# Fitting an antibody to a Corynebacterium exporter protein

A phenylalanine sits on one of this target's helices, with leucines nearby and charged side chains on either flank. The target is a threonine/serine exporter family protein from Corynebacterium, possibly just one domain of it, and the binder is an antibody Fv. Every structure and binding effect here is computed, not measured.

Target: MADNHVEFAQEANTALRFGMLLLSAGASSYRVIRAVKRCARSLGFDKADALVGFNTISCTFHHGEEFRTVSPRW

Starting Fv: VH: EVQLQQSGAELVRAGSSVKMSCKASGYTYIFQMNNWVKQRPGQGLEWIGYILLGIDRIKYNEKFKGKTTLTVDKSSSTAYMQLRSLTSEDSAVYFCAREYFDPDDETTTYWGQGTTLTVSS VL: DISMTQGTSSLSARLGDRVTISCRASQDSGDNVNWYQQKPDGTVSLLIYYASNRASGVPSRFSGSGSGTDYSLTISTLEQEDIATYFCQQDYIAAQTFGGGTKLEIK

Backbone model:
């Protein structure tokens, strides 16, 4: 069956894309971070950390002992 | 305030297909996750899957993969669910539940009123 | 799949009583547990998200608690409008699953 790691990669990229679109729509860093955390919970992660910097965002998502850090290419 | 309006009750014959809808109105957000949930009397609630409005992503409960197809019309904030090859086991109330990830709104999930499906022989 | 067990399917209490509804997950649910209210007319609404946070507009008499596998919903002072069926739900491991529900009646 499909690998759990494949599913988490897709979910992580989905949450990252959500954060990127919020930034491009003018949302503050604080609101982007909170929104991504809510989205991540709905996608099955138990913890999410987002770092919003100069024209960048980086997210680390956790599910139990597993984690994945993702960032976009601009 | 978000309000979800689901399509009306359906009475259909076994073996056919049905497509029901869930439309959001009022305040809406750039991204929405639309969940579908089945409720049979005495069976509790079963999650069918979700489809995102805003990002091309769909996830199905494995129990429903061959039974259901989820689609969206982003311009109208409407989600659709098609059920195929209907049997009496598909008779139920079907809810949409829409999640918004707006950090200023602590109502994170809104529910539609439900669509009753009755499948006759 | 994580199964969610609500040990009581039906509960009767008097107006003003403190009511606690329990929910047990078959494994750690990461506090990704929500509570929903279904009124007798069939309408469903969110009460509690992330185990303990009240949704907007939910009266303060409702509270959620718990972690790991054990979760509960408490109504501190039961009111007539609280007649409903209450469901817990996890969305930590797909597929999302619901408890069987607890029907609350006023005696």
């Amino acid at each position: 069956m499909a690998d759990n790691h494949v599913e988490f990669a897709q979910e992580a990229n989905t949450a990252l894309r959500f954060g990127m679109l919020l930034l491009s729509a003018g949302a503050s860093s604080y609101r982007v971070i909170r929104a991504v955390k809510r989205c991540a919970r709905s996608l099955g992660f138990d913890k999410a950390d987002a770092l919003v910097g100069f024209n960048t965002i980086s997210c680390t998502f956790h599910h139990g002992e597993e984690f994945r850090t993702v960032s976009p290419r601009w | 305030e978000v309000q979800l309006q689901q399509s009306g009750a359906e009475l259909v014959r076994a073996g056919s297909s049905v497509k029901m809808s869930c439309k959001a109105s009022g305040y809406t957000y750039i991204f929405q996750m639309n969940n579908w949930v089945k409720q049979r009397p005495g069976q509790g609630l079963e999650w069918i899957g979700y489809i995102l409005l805003g990002i091309d992503r769909i996830k199905y409960n494995e129990k429903f993969k061959g039974k259901t197809t989820l689609t969206v019309d982003k311009s109208s904030s409407t989600a659709y669910m098609q059920l195929r090859s209907l049997t009496s086991e598909d008779s139920a109330v079907y809810f949409c539940a829409r999640e918004y990830f707006d950090p200023d709104d602590e109502t994170t999930t809104y529910w539609g009123q439900g669509t009753t499906l009755t499948v006759s022989s | 799949d994580i199964s969610m067990t609500q040990g009581t399917s039906s509960l009767s209490a008097r107006l003003g009583d403190r009511v606690t509804i329990s929910c047990r997950a078959s494994q750690d649910s990461g506090d990704n547990v929500n509570w929903y209210q279904q009124k007798p007319d069939g309408t469903v609404s969110l009460l509690i998200y992330y185990a303990s946070n009240r949704a907007s507009g939910v009266p303060s008499r409702f509270s959620g608690s718990g972690s790991g596998t054990d979760y509960s919903l408490t109504i501190s002072t039961l009111e007539q409008e609280d007649i409903a069926t209450y469901f817990c739900q996890q969305d930590y491991i797909a597929a999302q699953t619901f408890g069987g529900g607890t029907k609350l009646e006023i005696k």

HC and LC mark the antibody's heavy and light chains, each numbered sequentially. At the start, HC aromatics lie against target F18, HC R57 and K59 pair with target E11, and the LC loops meet the stretch around target R41 and D46. Each round edits the best design so far, called the reference.

1. What do two new acids, HC I55E and LC N32D, do? Predicted binding is much weaker. HC I55 lay against target R17 and F18, and the glutamate finds no lasting partner. The antibody docks differently, with LC D32 trading hydrogen bonds to target R41 and F45 for a salt bridge to target K37.

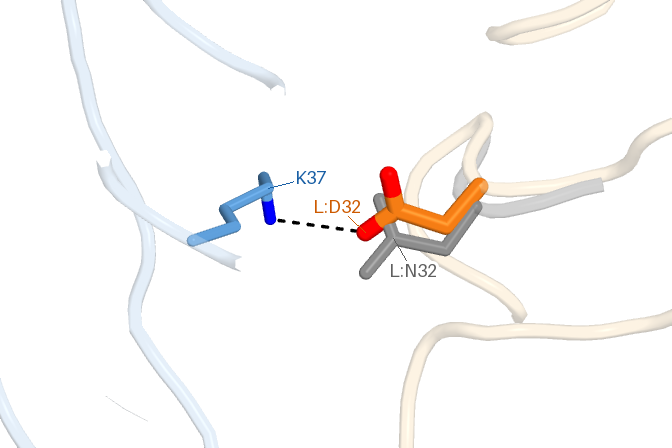
LC N32D near target K37, with the old binder laid onto the new pose; in close-ups, old side chains are gray, new ones orange and target residues blue. Only one of the repeated predictions is pictured each time, with dashes for its possible hydrogen bonds; the discussion ignores those that don't recur across predictions.

2. How do the rings of HC I55H, HC E106Y and LC Y50W fare? Predicted binding weakens sharply. No reliable pose emerges, so we know only what is disturbed: HC I55 on target R17 and F18, LC Y50 on target R41, and HC E106 grazing target R38.

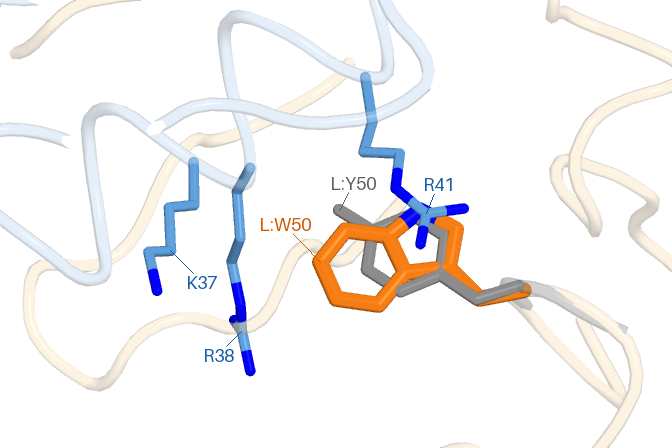
LC Y50W near target K37, R38 and R41, with the variant laid onto the earlier pose.

3. What about HC F31H with LC D91I? Predicted binding is stronger, and this becomes the reference. The histidine keeps target F18 but lets go of L21. LC D91 only brushed the target, whereas isoleucine rests on target S42, and HC E99 gains a salt bridge to target R41. A nonpolar side chain may suit that spot better than an acid, though the two replacements share the credit.

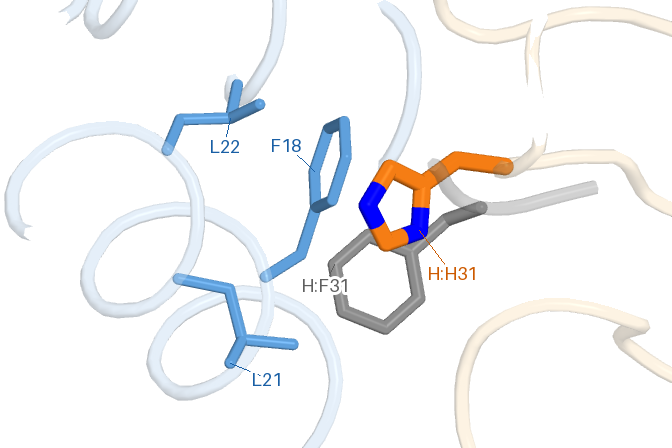
HC F31H beside target F18, L21 and L22.

4. Where do HC F101L, HC D105G and LC N34M lead? To far weaker predicted binding, with no dependable pose. HC F101 spanned target F18, C39 and S42, which a smaller leucine may cover poorly. Glycine could also loosen the loop where HC D105 made a backbone hydrogen bond to target R38.

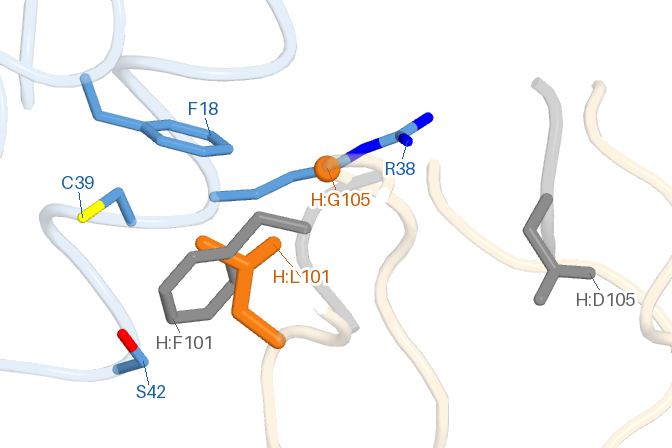
HC F101L and D105G with target F18, R38, C39 and S42.

5. What happens with HC K59F and HC Y100W? Predicted binding is much weaker. The lysine formed salt bridges with target E7 and E11, which phenylalanine cannot do. In a different pose it lands on target S42 and L43, while HC W100 lacks the tyrosine's backbone bond to target R38.

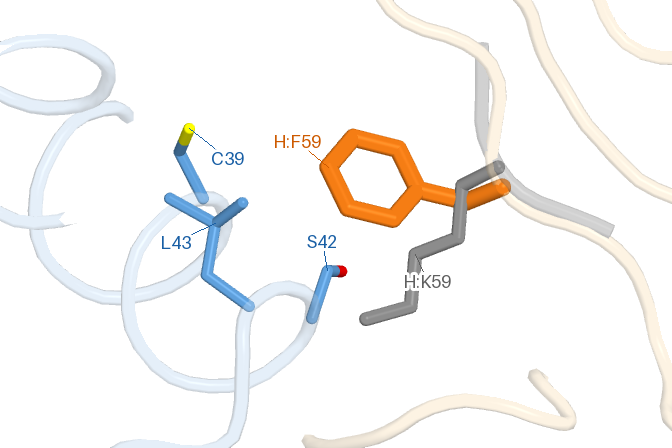
HC K59F near target C39, S42 and L43, with the old binder laid onto the new pose.

6. How does the trio HC H31R, R57L and D105E do? Predicted binding falls steeply, and the pose is uncertain. Leucine cannot reproduce HC R57's salt bridge to target E11 or its hydrogen bond to Q10. The new arginine also puts a charge where HC H31 met target F18, so either could be costly.

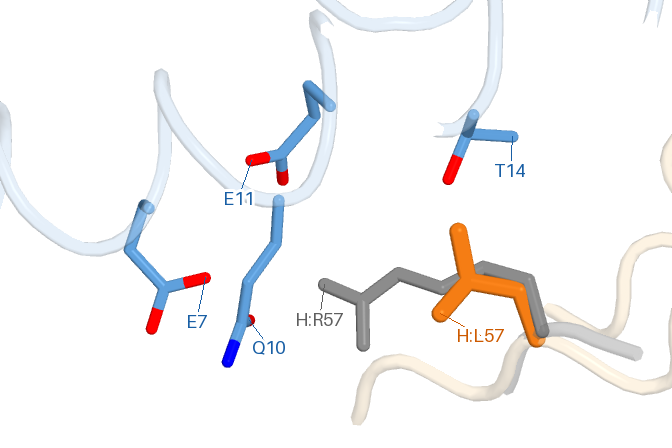
HC R57L near target E7, Q10, E11 and T14, with the variant laid onto the earlier pose.

7. And HC Y50F, Y100R and D105N? Predicted binding is weaker. The pose shifts, carrying the ring at HC 50 from target L43 to S42. HC 100 and 105 both lose backbone bonds to target R38, the latter switching to R31, and salt bridges to target E7 and R41 disappear.

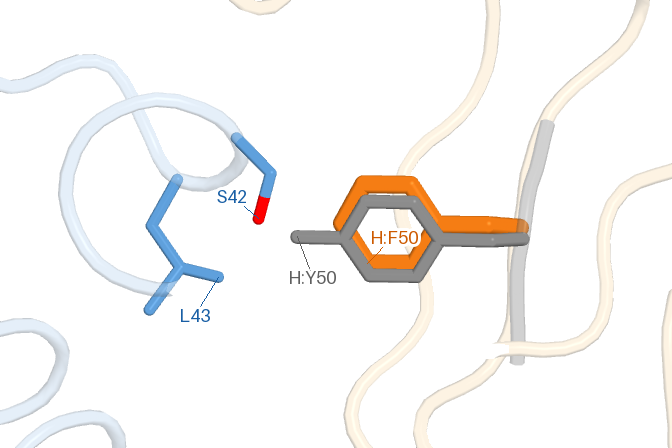
HC Y50F near target S42 and L43, with the old binder laid onto the new pose.

8. Do HC Y100E and D104M make a difference? Predicted binding is essentially unchanged, so the reference stays. HC E100 only skims target R38. Methionine gives up HC D104's salt bridge to target R31, but HC D102 picks one up, which may compensate.

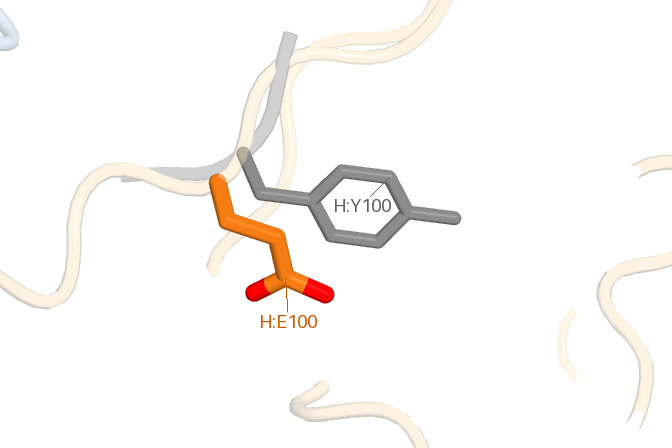
HC Y100E, with no target residue close enough to draw.

9. What comes of three phenylalanines, HC D102F, HC D104F and LC Y50F? Much weaker predicted binding. This time neither HC position offers an acid to target R31. LC 50 also sheds the hydroxyl that probably supplied its hydrogen bonds to the backbone of target F45 and D46, and in a new pose it sits against target Y30, R34 and K37.

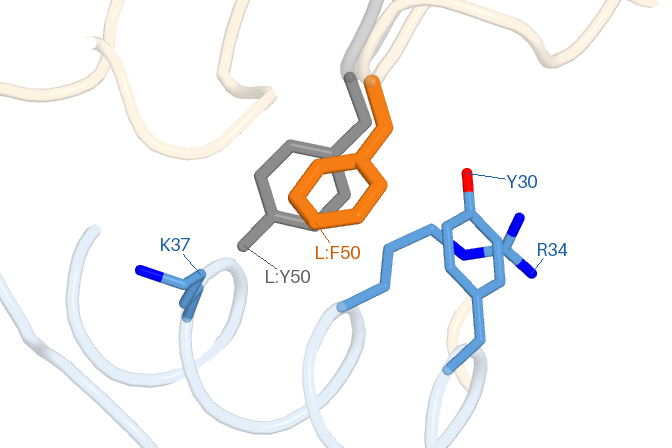
LC Y50F near target Y30, R34 and K37, with the old binder laid onto the new pose.

10. How about the conservative pair HC F101Y and LC I93L? Predicted binding comes out weaker. The tyrosine keeps target F18, C39 and S42 and adds R38, while the leucine moves from target H63 to N4, E7 and F8. Polar links to target Q10 and R41 are lost, but the contacts offer no clear explanation.

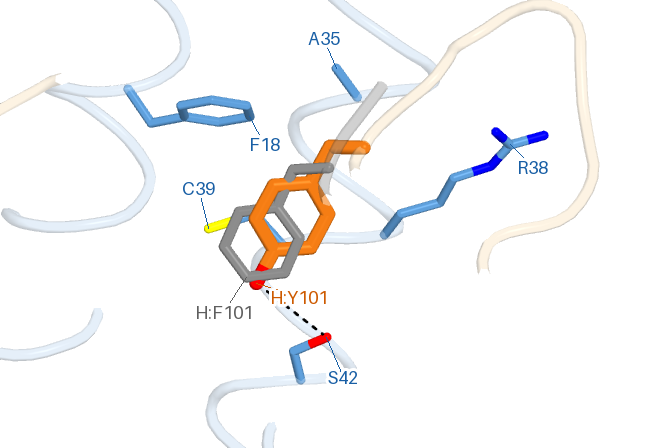
HC F101Y among target F18, A35, R38, C39 and S42.

11. What follows from HC Y100V and LC N34D? Predicted binding is far weaker, and no pose is trustworthy. HC Y100 bonded to target R38 through backbone, and LC N34 hardly reached target R41. Such sparse contacts do not account for the drop.

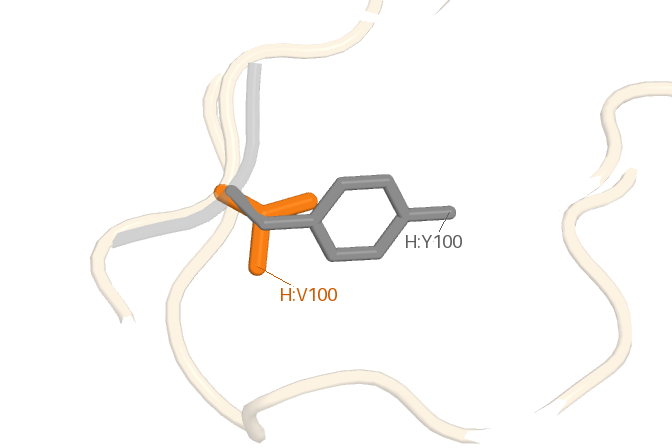
HC Y100V, with no target residue close enough to draw.

12. What do HC N34V, LC G30Y and LC I93F bring? Stronger predicted binding, and all three are carried forward. LC Y30 covers target D46, H63 and G64, where glycine barely reached. LC F93 extends from target H63 to N4, E7, F8 and F45, and gains a backbone hydrogen bond with target L43. The rings plausibly fill unused surface. HC 34 has no steady target contact before or after.

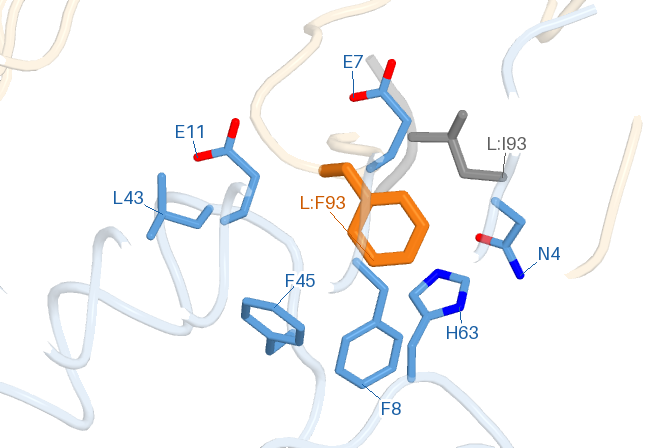
LC I93F among target N4, E7, F8, E11, L43, F45 and H63, with the old binder laid onto the new pose.

13. How does the new reference respond to LC N32L, Y50Q and Y92F? Predicted binding weakens greatly, leaving no credible pose. The replacements remove the amide that bonded to target G44's backbone, the ring on target R41, and the hydroxyl that probably bonded to target N4.

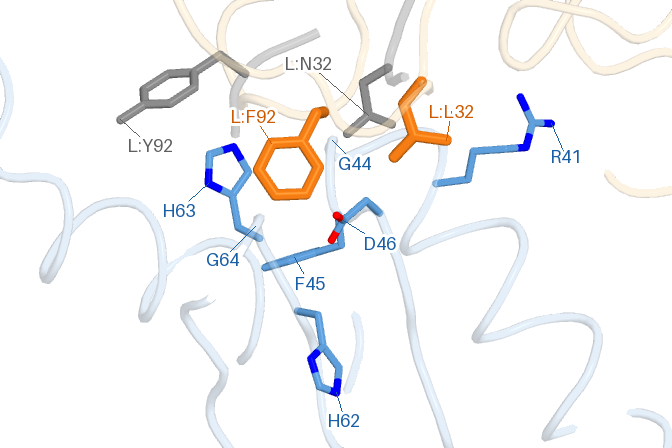
LC Y92F and N32L near target R41, G44, F45, D46 and H63, with the variant laid onto the earlier pose.

14. What about HC Y50R, HC F101Y and LC N32I? Predicted binding is much weaker. HC 50 leaves target E11 and L43 for the backbone of F45, and HC 101 retains only target S42. LC I32, whose side chain cannot hydrogen-bond, ends up on target R38 instead of G44.

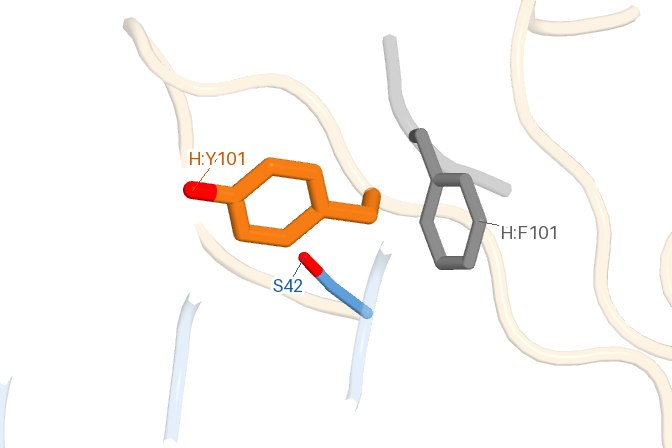
HC F101Y near target S42, with the old binder laid onto the new pose.

15. What is the effect of HC Y100L with LC Y92F? Predicted binding holds about level, and neither is kept. HC 100 was scarcely in contact anyway. LC F92 loses the hydrogen bond to target N4 but still rests on N4 and H63. That hydroxyl looks dispensable, pointing to the other replacements in round 13.

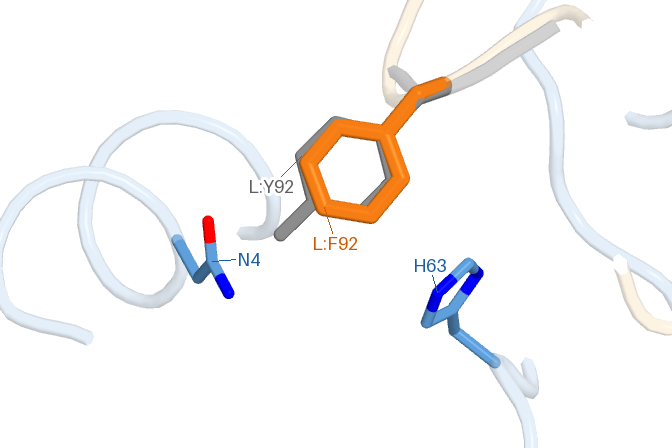
LC Y92F beside target N4 and H63.

16. How do HC Q32F and P103S fare? Predicted binding is stronger, making this the reference. Serine gives up proline's packing on target R31 but makes backbone hydrogen bonds to both target R34 and R38, perhaps because it frees the loop and has a backbone NH. HC F101 gains target A35, and HC L52 gains target F18. HC F32 has no steady target contact, so any contribution is probably indirect.

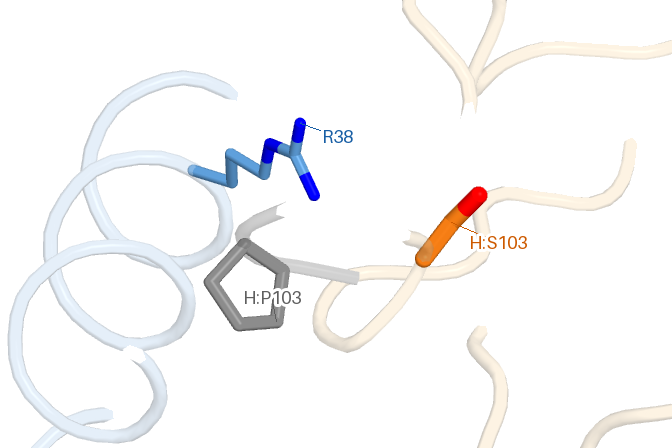
HC P103S near target R38, with the old binder laid onto the new pose.

17. Where do HC G54L, F101Y and S103D take the design? Predicted binding becomes far weaker. HC L54 reaches target L21, and HC D103 trades its bond to target R38 for a salt bridge to R31. However, HC 101 loses target F18, C39 and S42, and HC H31 and L52 also leave F18. HC F32 moves onto that patch, apparently without making up the loss.

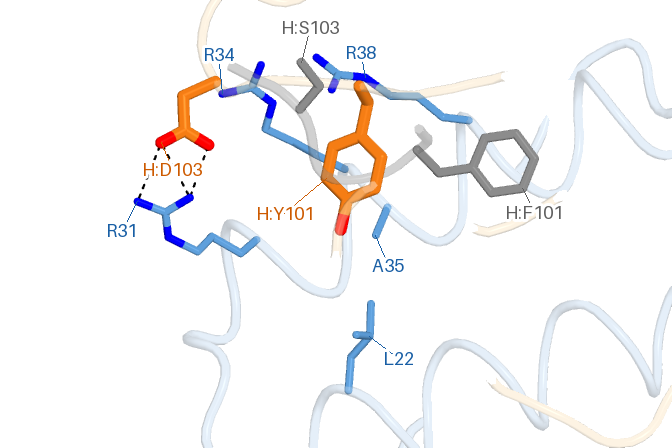
HC F101Y and S103D near target L22, R31, R34, A35 and R38, with the old binder laid onto the new pose.

The best design comes from round 16, with a confidently modelled interface and far stronger predicted binding than the start. It carries HC F31H, Q32F, N34V and P103S, plus LC G30Y, D91I and I93F.

Final Fv: VH: EVQLQQSGAELVRAGSSVKMSCKASGYTYIHFMVNWVKQRPGQGLEWIGYILLGIDRIKYNEKFKGKTTLTVDKSSSTAYMQLRSLTSEDSAVYFCAREYFDSDDETTTYWGQGTTLTVSS VL: DISMTQGTSSLSARLGDRVTISCRASQDSYDNVNWYQQKPDGTVSLLIYYASNRASGVPSRFSGSGSGTDYSLTISTLEQEDIATYFCQQIYFAAQTFGGGTKLEIK

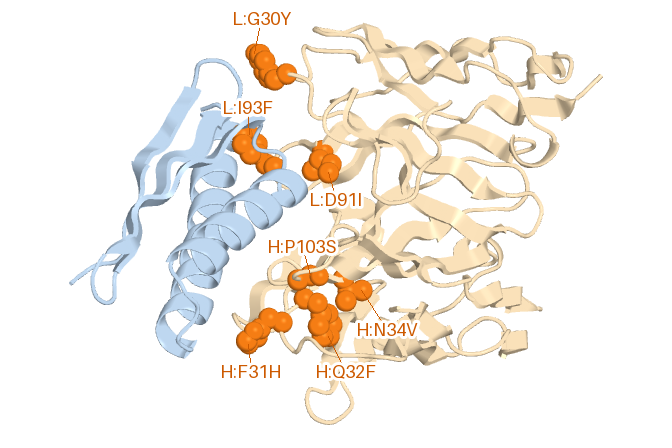
The final complex, with the target pale blue, the binder pale orange and side chains that differ from the start as orange spheres.

So what does this target want? Every round combines replacements, so individual preferences are inferences. The predictions favor close packing over target F18 and L21, supplied by HC H31, L52, I55 and F101. They favor positive charges at HC 57 and 59 facing target E7 and E11, and at least one acid at HC 102 or 104 facing target R31, with serine at HC 103 bonding through backbone nearby.

Across the site, they favor aromatics at LC 30, 92 and 93 around target H63, and isoleucine at LC 91 against target S42 and L43. Asparagine at LC 32 and tyrosines at HC 50 and LC 50 supply hydrogen bonds worth keeping.

The changes to avoid are stripping those charges, making HC 55 polar, and replacing LC N32, either Y50 or HC F101. Even tyrosine at HC 101 appears only in designs with weaker predicted binding.